# Substitutions in an antibody Fv against a CoA-binding protein

The target was a CoA-binding protein from the Terrabacteria group, possibly a single domain of it.

Target sequence: MLITQNDTALRNLLTSAHVIAVVGHSDRPYRTSYQIAAYLRRVGYKVYPVNPEISSVDGEICYPSLADVPEPIDIVNVFRRSEFLADVVEQAAKVKAKAVWAQLGVESKAAVTAAEVAHLPLIMDACIKVVHRNLIG

Starting Fv, numbered sequentially along each chain: VH: QVQLKQSGPGLVQPSQSLSITCTVSGFSLTSSSVHWVRQSPGKGLEWLGVIWGNGYTRYNTPFTSRLSINKDNSKSQVFFKMNSLQSNDTAIYYCAREGPGGGTALDYWGQGTLVTVSA VL: DILLTQSPVILSVSPGERVSFSCRASQSVNIALHWYQQRTNGSPRLLIKYASTLADGIPSRFSGSGSGTDFTLSINSVESEDIADYYCQQVHGGVYTFGAGTKLELK

Predicted starting complex, target first:
């Protein structure tokens, strides 16, 4: 279920969330996924990097999949190309995440369908840092 | 350097409350989590709960009705409070920091606070 | 809940011997398994994180291995300062659990 334009739902999600998994997290500090993850850590979220292509970020483990994250995930924040988003939504549903948040330029009709089937809130084509600054502060 | 320093030992009467202050240095409470763990002969090391950088708390299920963890970020202090203590709550109580990033290890521990609940 | 079973309960060794500590998880924790040392009257001290990575300041005689359900901590040449209790720890479903420990003592 798309909630991208619902500021009340977004504010409630961001204030109740504590654990974020960043799918497509880079180990390079100049990449957007790294910078957004660093922001989320600075504002107090526990951020799990998820990327099967890297083993560590700043000397801490990077998890190969959402299933490997050792605690319940509130938000799955996606930095993958749009064609992978529906699969990420399906994997997020399997681990019972509370929402999927796809970053700028990441969107898919197949992901909307997957989210509806799973009854999983979905945000697409929106920067979680920008929304957090605007709504939380 | 990272340090966690706990308030001193305590003798507690049955059904009373326990309060421990953990004062931290070398890291920020706004971006790091602090955990509480106790150790007793009967149950070994037992995780009690955590406070996250954003103030969210999670408590181990047996303690949810009587445990409260709070903090003051500006004073670098974490406050542990547990109500309704009984003799089986006699233990050494620790605060510990969780490593940054995606870490789940407790990389720095306080010196511990021995709490004795009188019979 | 994941149960961590440590064996044996007590290890008795002579200085210079190699020793290994076992930790078994009741279900897979991948590599998210950590090891701690606790000397008498001391706080737990992180030794190994993520099954095999030495924590800062830990001597190279310590090593860890394993994944999934079976994990091993090893000391390749025991020193008298290694006399302590050793614990494994994991996180699953947001709940942190510890094994019951293995005591290392000198013969």
């Amino acid at each position: 279920m798309l909630i991208t334009q619902n500021d009340t739902a977004l504010r409630n999600l961001l204030t109740s969330a504590h654990v974020i998994a960043v799918v497509g997290h880079s180990d390079r500090p100049y990449r957007t996924s790294y910078q957004i993850a660093a922001y989320l850590r600075r504002v107090g979220y526990k951020v799990y990097p998820v990327n099967p292509e890297i083993s560590s970020v700043d000397g801490e483990i990077c998890y190969p999949s959402l299933a490997d994250v050792p605690e319940p995930i509130d938000i799955v924040n996606v930095f993958r190309r749009s064609e992978f988003l529906a699969d990420v939504v399906e994997q997020a549903a399997k681990v019972k995440a509370k929402a999927v948040w796809a970053q700028l330029g990441v969107e898919s009709k197949a992901a909307v369908t997957a989210a509806e089937v799973a009854h999983l809130p979905l945000i697409m084509d929106a920067c979680i840092k920008v929304v957090h600054r605007n709504l939380i502060g | 350097q990272v340090q966690l320093k706990q308030s001193g030992p305590g003798l507690v009467q049955p059904s009373q409350s326990l309060s421990i202050t953990c004062t931290v240095s070398g890291f920020s409470l706004t971006s790091s989590s602090v955990h509480w763990v106790r150790q007793s002969p009967g149950k070994g090391l037992e995780w009690l709960g955590v406070i996250w950088g954003n103030g969210y708390t999670r408590y181990n299920t047996p303690f949810t009705s009587r445990l409260s963890i709070n903090k003051d970020n500006s004073k670098s202090q974490v406050f542990f409070k547990m109500n309704s203590l009984q003799s089986n709550d006699t233990a050494i109580y620790y605060c510990a920091r969780e490593g940054p990033g995606g870490g789940t290890a407790l990389d720095y521990w306080g010196q511990g606070t021995l709490v004795t609940v009188s019979a | 809940d994941i149960l961590l079973t440590q064996s044996p309960v007590i290890l008795s060794v002579s200085p210079g011997e190699r020793v290994s500590f076992s930790c078994r998880a009741s279900q897979s924790v991948n590599i998210a398994l950590h090891w701690y040392q606790q000397r008498t009257n001391g706080s737990p001290r992180l030794l190994i994180k993520y099954a095999s990575t030495l924590a800062d300041g830990i001597p190279s005689r310590f090593s860890g291995s394993g994944s999934g359900t079976d994990f091993t901590l090893s000391i390749n040449s025991v020193e008298s300062e290694d006399i302590a209790d050793y614990y494994c720890q994991q996180v699953h479903g947001g709940v942190y659990t510890f094994g019951a420990g293995t005591k290392l003592e000198l013969k």

All structures and effects on binding described here were computed from modelled interfaces, and none was measured.

## Candidate 1: light-chain Lys49Asn and Gly94Asp

Light-chain Lys49, a framework residue, formed a salt bridge with target Glu60. Light-chain Gly94, in CDR-L3, made a backbone-to-backbone hydrogen bond with target Pro70. Replacing them with asparagine and aspartate greatly reduced predicted binding, and the starting design was kept.

No reliable bound arrangement emerged. Asparagine cannot form a salt bridge, and aspartate would bring negative charge near target Glu71. Either could have been responsible.

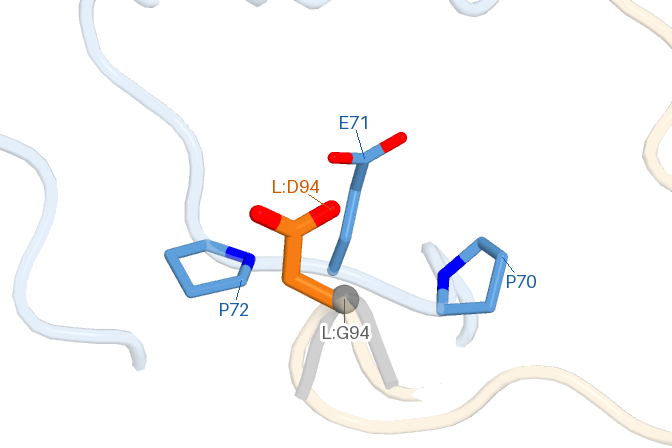
Light-chain Gly94Asp, overlaid on the earlier pose near target Pro70, Glu71 and Pro72, with the old side chain gray, the new one orange and target residues blue. These views use one predicted model apiece and draw its polar contacts as dashes; the description keeps to bonds found in a majority of the models.

## Candidate 2: heavy-chain Ala105Gln

Heavy-chain Ala105, in CDR-H3, had no consistent contact with the target. Glutamine in its place improved predicted binding, and this became the best design so far.

Gln105 hydrogen-bonded to target Glu60, probably because its longer side chain could carry an amide to a carboxylate beyond alanine's reach. Other heavy-chain contacts appeared too: Pro100 against target Glu60, Tyr56 against target Ser16, and a hydrogen bond from the Gly101 backbone to target Lys46.

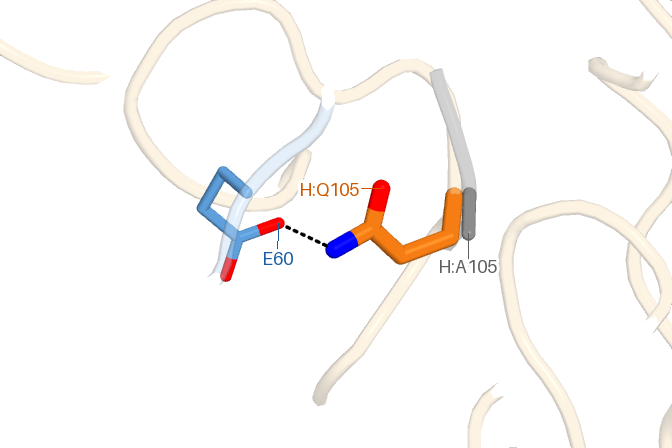
Heavy-chain Ala105Gln with target Glu60.

## Candidate 3: heavy-chain Thr104Ile

Heavy-chain Thr104, also in CDR-H3, rested against Tyr48 on a target strand. The change to isoleucine brought a large predicted loss and was discarded.

The Fv could no longer be placed on the target with confidence. Both residues branch at the beta carbon, but isoleucine is larger and has no hydroxyl, so the site may have been too tight or too polar for it.

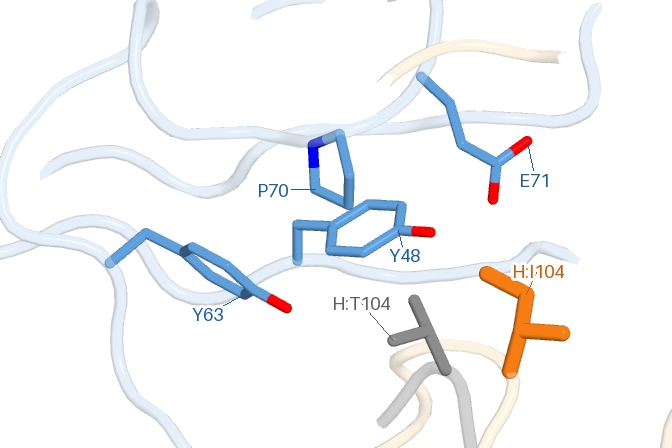
Heavy-chain Thr104Ile, overlaid on the earlier pose among target Tyr48, Tyr63, Pro70 and Glu71.

## Candidate 4: heavy-chain Gln105Pro

Heavy-chain Gln105, with its hydrogen bond to target Glu60, was changed to proline. This candidate scored far below the best design so far, so glutamine stayed.

Pro105 made no lasting target contact. Along the same loop, Pro100 lost its contact with target Glu60, and the Gly101 and Gly102 backbones lost their hydrogen bonds to target Lys46 and Tyr63. Proline restricts the backbone and lacks an amide hydrogen, so it probably reshaped CDR-H3 as well as removing a hydrogen-bonding side chain.

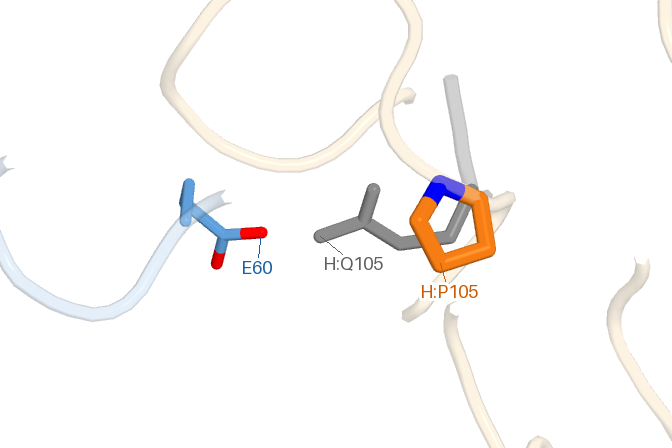
Heavy-chain Gln105Pro with target Glu60.

## Candidate 5: heavy-chain Gly102Pro

Heavy-chain Gly102, in CDR-H3, hydrogen-bonded through its backbone to target Tyr63. Proline here was predicted to be harmful and was not kept.

Pro102 lay against target Tyr48 and Pro49, but the Tyr63 bond was gone. So were the hydrogen bonds from heavy-chain Gln105 to target Glu60 and from light-chain Asn30 to target Asp68. The new nonpolar contact apparently did not make up for the polar ones it displaced.

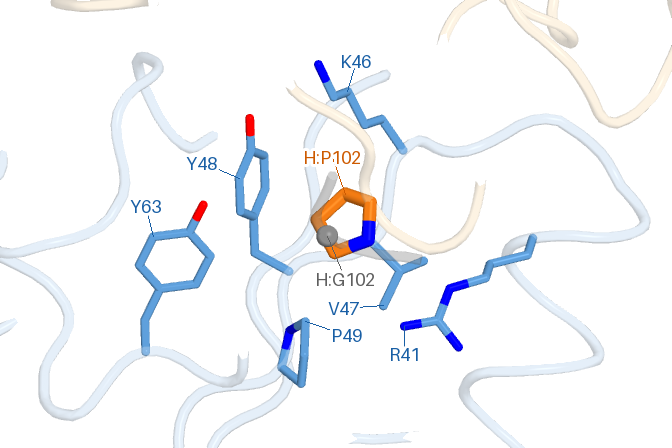
Heavy-chain Gly102Pro near target Lys46, Tyr48, Pro49 and Tyr63.

## Candidate 6: heavy-chain Asn54Asp

Heavy-chain Asn54, in CDR-H2, hydrogen-bonded to the backbone of target Ala17 and sat against target Gly44, to which it was also linked backbone to backbone. With aspartate, predicted binding fell sharply, and the substitution was dropped.

The modelling gave no dependable complex. Aspartate has nearly the shape of asparagine, but its side chain is charged and cannot donate a hydrogen bond. That is probably a poor match for a site lined with backbone carbonyls.

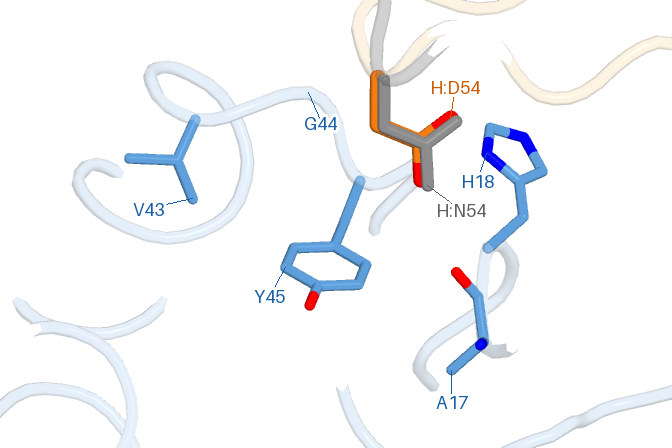
Heavy-chain Asn54Asp, overlaid on the earlier pose near target Ala17, His18, Gly44 and Tyr45.

## Candidate 7: heavy-chain Trp52Asp

Heavy-chain Trp52, in CDR-H2, leaned on target His18. The aspartate variant scored far below the best design so far, and tryptophan was retained.

Its position on the target was uncertain. Exchanging a broad aromatic ring for a small carboxylate likely left a gap and added negative charge near target Glu71.

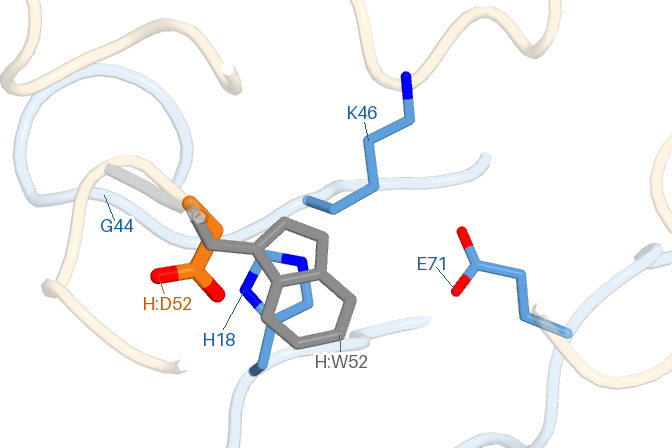
Heavy-chain Trp52Asp, overlaid on the earlier pose near target His18, Gly44, Lys46 and Glu71.

## Candidate 8: heavy-chain Tyr56Asn and Glu98Ala

Heavy-chain Tyr56, in CDR-H2, touched target Thr15 and Ser16 and hydrogen-bonded to the Thr15 backbone. Heavy-chain Glu98, in CDR-H3, formed a salt bridge with target Lys46 while lying close to the like-charged target Glu71. Substituting asparagine and alanine, respectively, produced a large predicted loss, and neither was carried forward.

No convincing binding mode was found. Losing the salt bridge was a plausible cause, but this candidate alone could not separate the two substitutions.

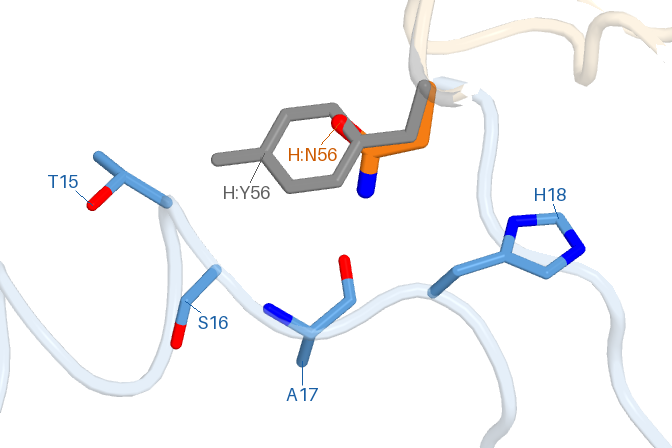
Heavy-chain Tyr56Asn, overlaid on the earlier pose beside target Thr15, Ser16, Ala17 and His18.

## Candidate 9: light-chain His92Met

Light-chain His92, in CDR-L3, only grazed target Pro70. Methionine was predicted to be very harmful, so histidine remained.

Met92 made fuller contact with Pro70, while heavy-chain Tyr56 lost contact with target Ser16 and light-chain Tyr50 with target Glu60. These modest shifts did not explain so large a loss.

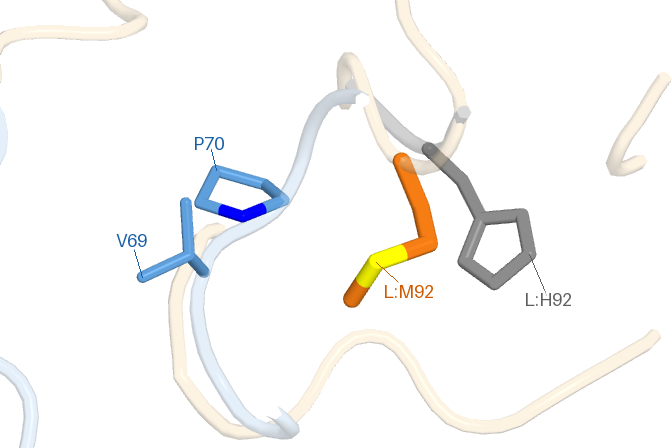
Light-chain His92Met with target Val69 and Pro70.

## Candidate 10: heavy-chain Gly102Asp

Heavy-chain Gly102, whose backbone bonded to target Tyr63, was this time changed to aspartate. Predicted binding was greatly reduced, and glycine was again kept.

The complex could not be modelled with confidence. Together with the proline result, this suggested that the loop needed glycine's small size or flexibility here. A carboxylate near target Glu60 may have added repulsion.

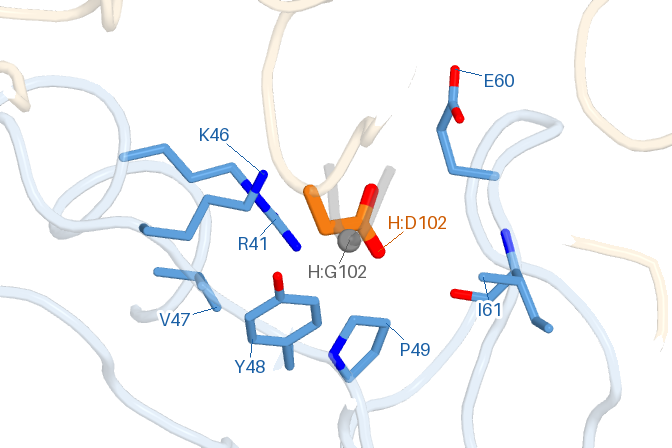
Heavy-chain Gly102Asp near target Arg41, Lys46, Tyr48, Glu60 and Ile61.

## Candidate 11: heavy-chain Glu98Ala

Heavy-chain Glu98, paired with target Lys46 and close to target Glu71, was now replaced by alanine on its own. The result was a large predicted loss, and glutamate stayed.

Once more there was no trustworthy pose. The salt bridge apparently mattered more than any repulsion from Glu71. This substitution was enough to account for the outcome of candidate 8, leaving the effect of heavy-chain Tyr56Asn unknown.

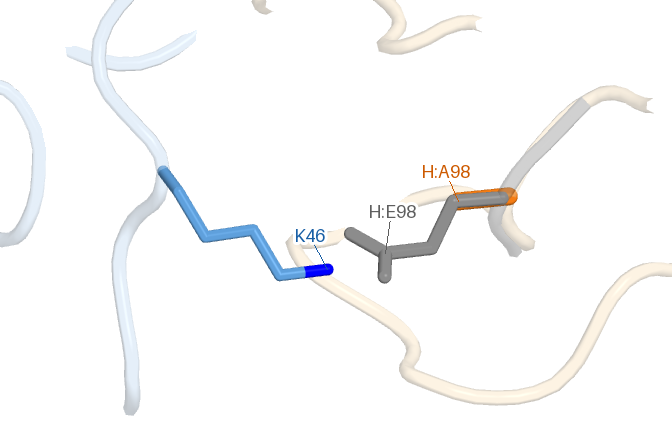
Heavy-chain Glu98Ala, overlaid on the earlier pose with target Lys46.

## Candidate 12: heavy-chain Asn54Thr

Heavy-chain Asn54, which bonded to the backbones of target Ala17 and Gly44, was changed to threonine. This candidate scored above the best design so far and took its place, with Gln105 carried along.

Thr54 kept the Gly44 contacts, traded the Ala17 bond for one to target His18, and also touched target Tyr45. Unlike aspartate, threonine is neutral and can donate a hydrogen bond, and its methyl group may have improved the fit. The predicted gain came even though heavy-chain Tyr56 lost its bond to target Thr15 and its contact with Ser16, and light-chain Tyr50 its contact with target Glu60.

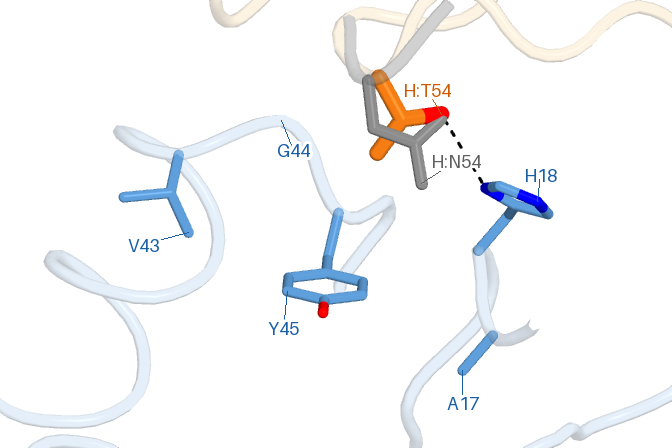
Heavy-chain Asn54Thr near target Ala17, His18, Gly44 and Tyr45.

## Candidate 13: heavy-chain Gly53Asn and Gly102Ile

Heavy-chain Gly53, in CDR-H2, brushed target Gly44, while heavy-chain Gly102 bonded to target Tyr63. Introducing asparagine and isoleucine, respectively, strongly reduced predicted binding, and both glycines were retained.

Asn53 met target Gly44 and hydrogen-bonded to its backbone. Ile102 gave up the Tyr63 bond, contacted target Tyr48, Pro49, Glu60 and Ile61, and bonded through its backbone to Glu60. Elsewhere in the heavy chain, Trp52 gained a hydrogen bond to target His18 but left Val19, Ser31 left target Arg42, and Thr54 lost its backbone bond to Gly44. The added bulk may have shifted both loops. This fitted the earlier results at position 102, although neither substitution was isolated.

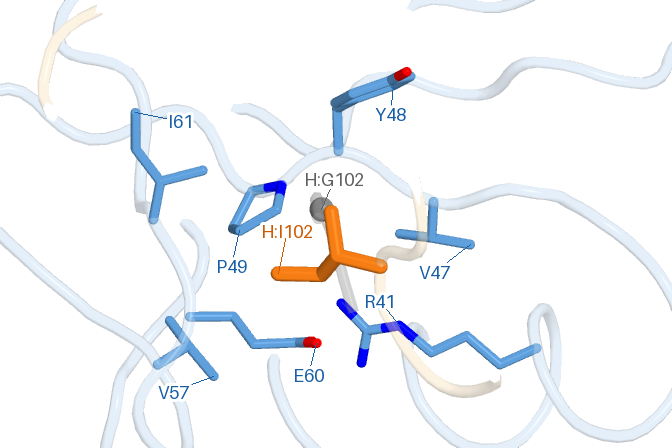
Heavy-chain Gly102Ile near target Tyr48, Pro49, Glu60 and Ile61.

## Candidate 14: heavy-chain Tyr56Trp and light-chain Lys49Arg

Heavy-chain Tyr56 now lay against target His18, and light-chain Lys49 still paired with target Glu60. Enlarging them to tryptophan and arginine was predicted to be harmful, and the pair was set aside.

Trp56 kept the His18 contact, while Arg49 kept the salt bridge and added a hydrogen bond to the backbone of target Gly59. Heavy-chain Trp52, however, lost contact with target Val19. Crowding in CDR-H2 was one possibility, but the contacts did not single out either substitution.

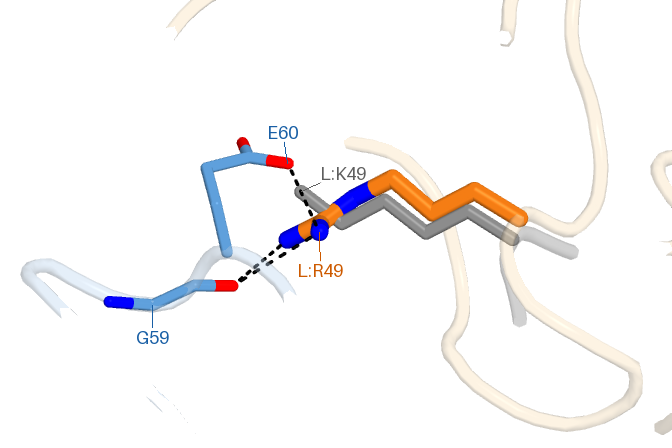
Light-chain Lys49Arg with target Gly59 and Glu60.

## Candidate 15: heavy-chain Tyr56Gly and light-chain Tyr50Leu

Heavy-chain Tyr56 touched target His18, and light-chain Tyr50, in CDR-L2, touched target Ile61. Changing them to glycine and leucine gave a predicted gain, and both were carried forward.

Gly56 hardly reached His18, but heavy-chain Thr54 now nestled against that residue. Leu50 contacted both target Glu60 and Ile61. Removing one ring may have let Thr54 settle closer, and leucine may have fitted the nonpolar surface around Ile61 better. The credit could not be divided between them.

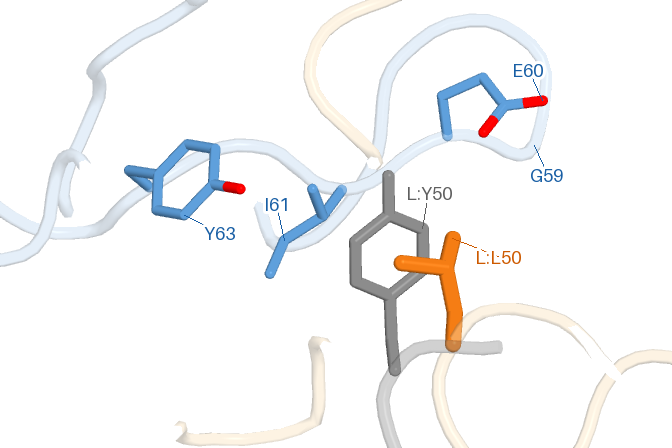
Light-chain Tyr50Leu near target Gly59, Glu60, Ile61 and Tyr63.

## The final design

The best design overall was candidate 15, which combined heavy-chain Asn54Thr, Tyr56Gly and Ala105Gln with light-chain Tyr50Leu. It scored far above the starting design, and its interface was predicted with confidence.

Final sequence: VH: QVQLKQSGPGLVQPSQSLSITCTVSGFSLTSSSVHWVRQSPGKGLEWLGVIWGTGGTRYNTPFTSRLSINKDNSKSQVFFKMNSLQSNDTAIYYCAREGPGGGTQLDYWGQGTLVTVSA VL: DILLTQSPVILSVSPGERVSFSCRASQSVNIALHWYQQRTNGSPRLLIKLASTLADGIPSRFSGSGSGTDFTLSINSVESEDIADYYCQQVHGGVYTFGAGTKLELK

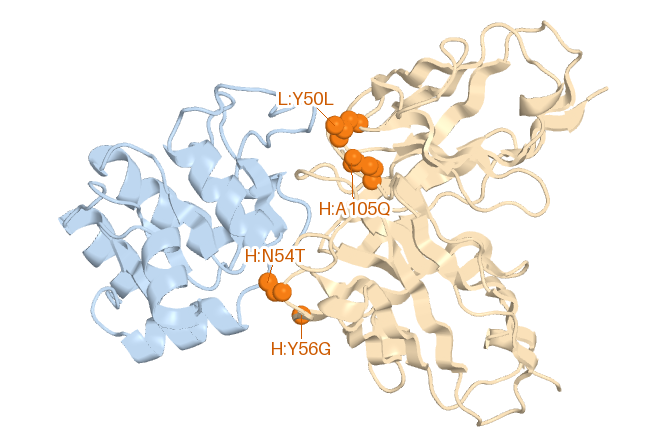
The whole final complex, with the target pale blue, the binder pale orange and the side chains that differ from the start as orange spheres.

## What this target wants from a binder

The predictions favored complementary partners for the target's charges. Target Lys46 called for an acidic side chain at heavy-chain position 98. Target Glu60 was served by a neutral hydrogen-bond donor, heavy-chain Gln105, and by light-chain Lys49. Heavy-chain Arg58 paired with target Glu71, though it was never varied.

Around target His18, Val19 and Gly44, the predictions favored the aromatic heavy-chain Trp52 and a compact, neutral donor such as Thr54, while position 56 needed no ring. Leucine at light-chain position 50 suited target Ile61, at least alongside heavy-chain Gly56. In CDR-H3, the preferred residues were Gly102, with its backbone bonded to target Tyr63, and the small, polar Thr104. Light-chain Val91, Gly93 and Gly94 held target Pro70, and neighboring His92 was preferred to methionine.

The predictions argued against aspartate at heavy-chain positions 52, 54 and 102, proline at 102 and 105, and isoleucine at 104. New contacts alone were a poor guide, since several substitutions made them while disturbing existing ones and lowering predicted binding.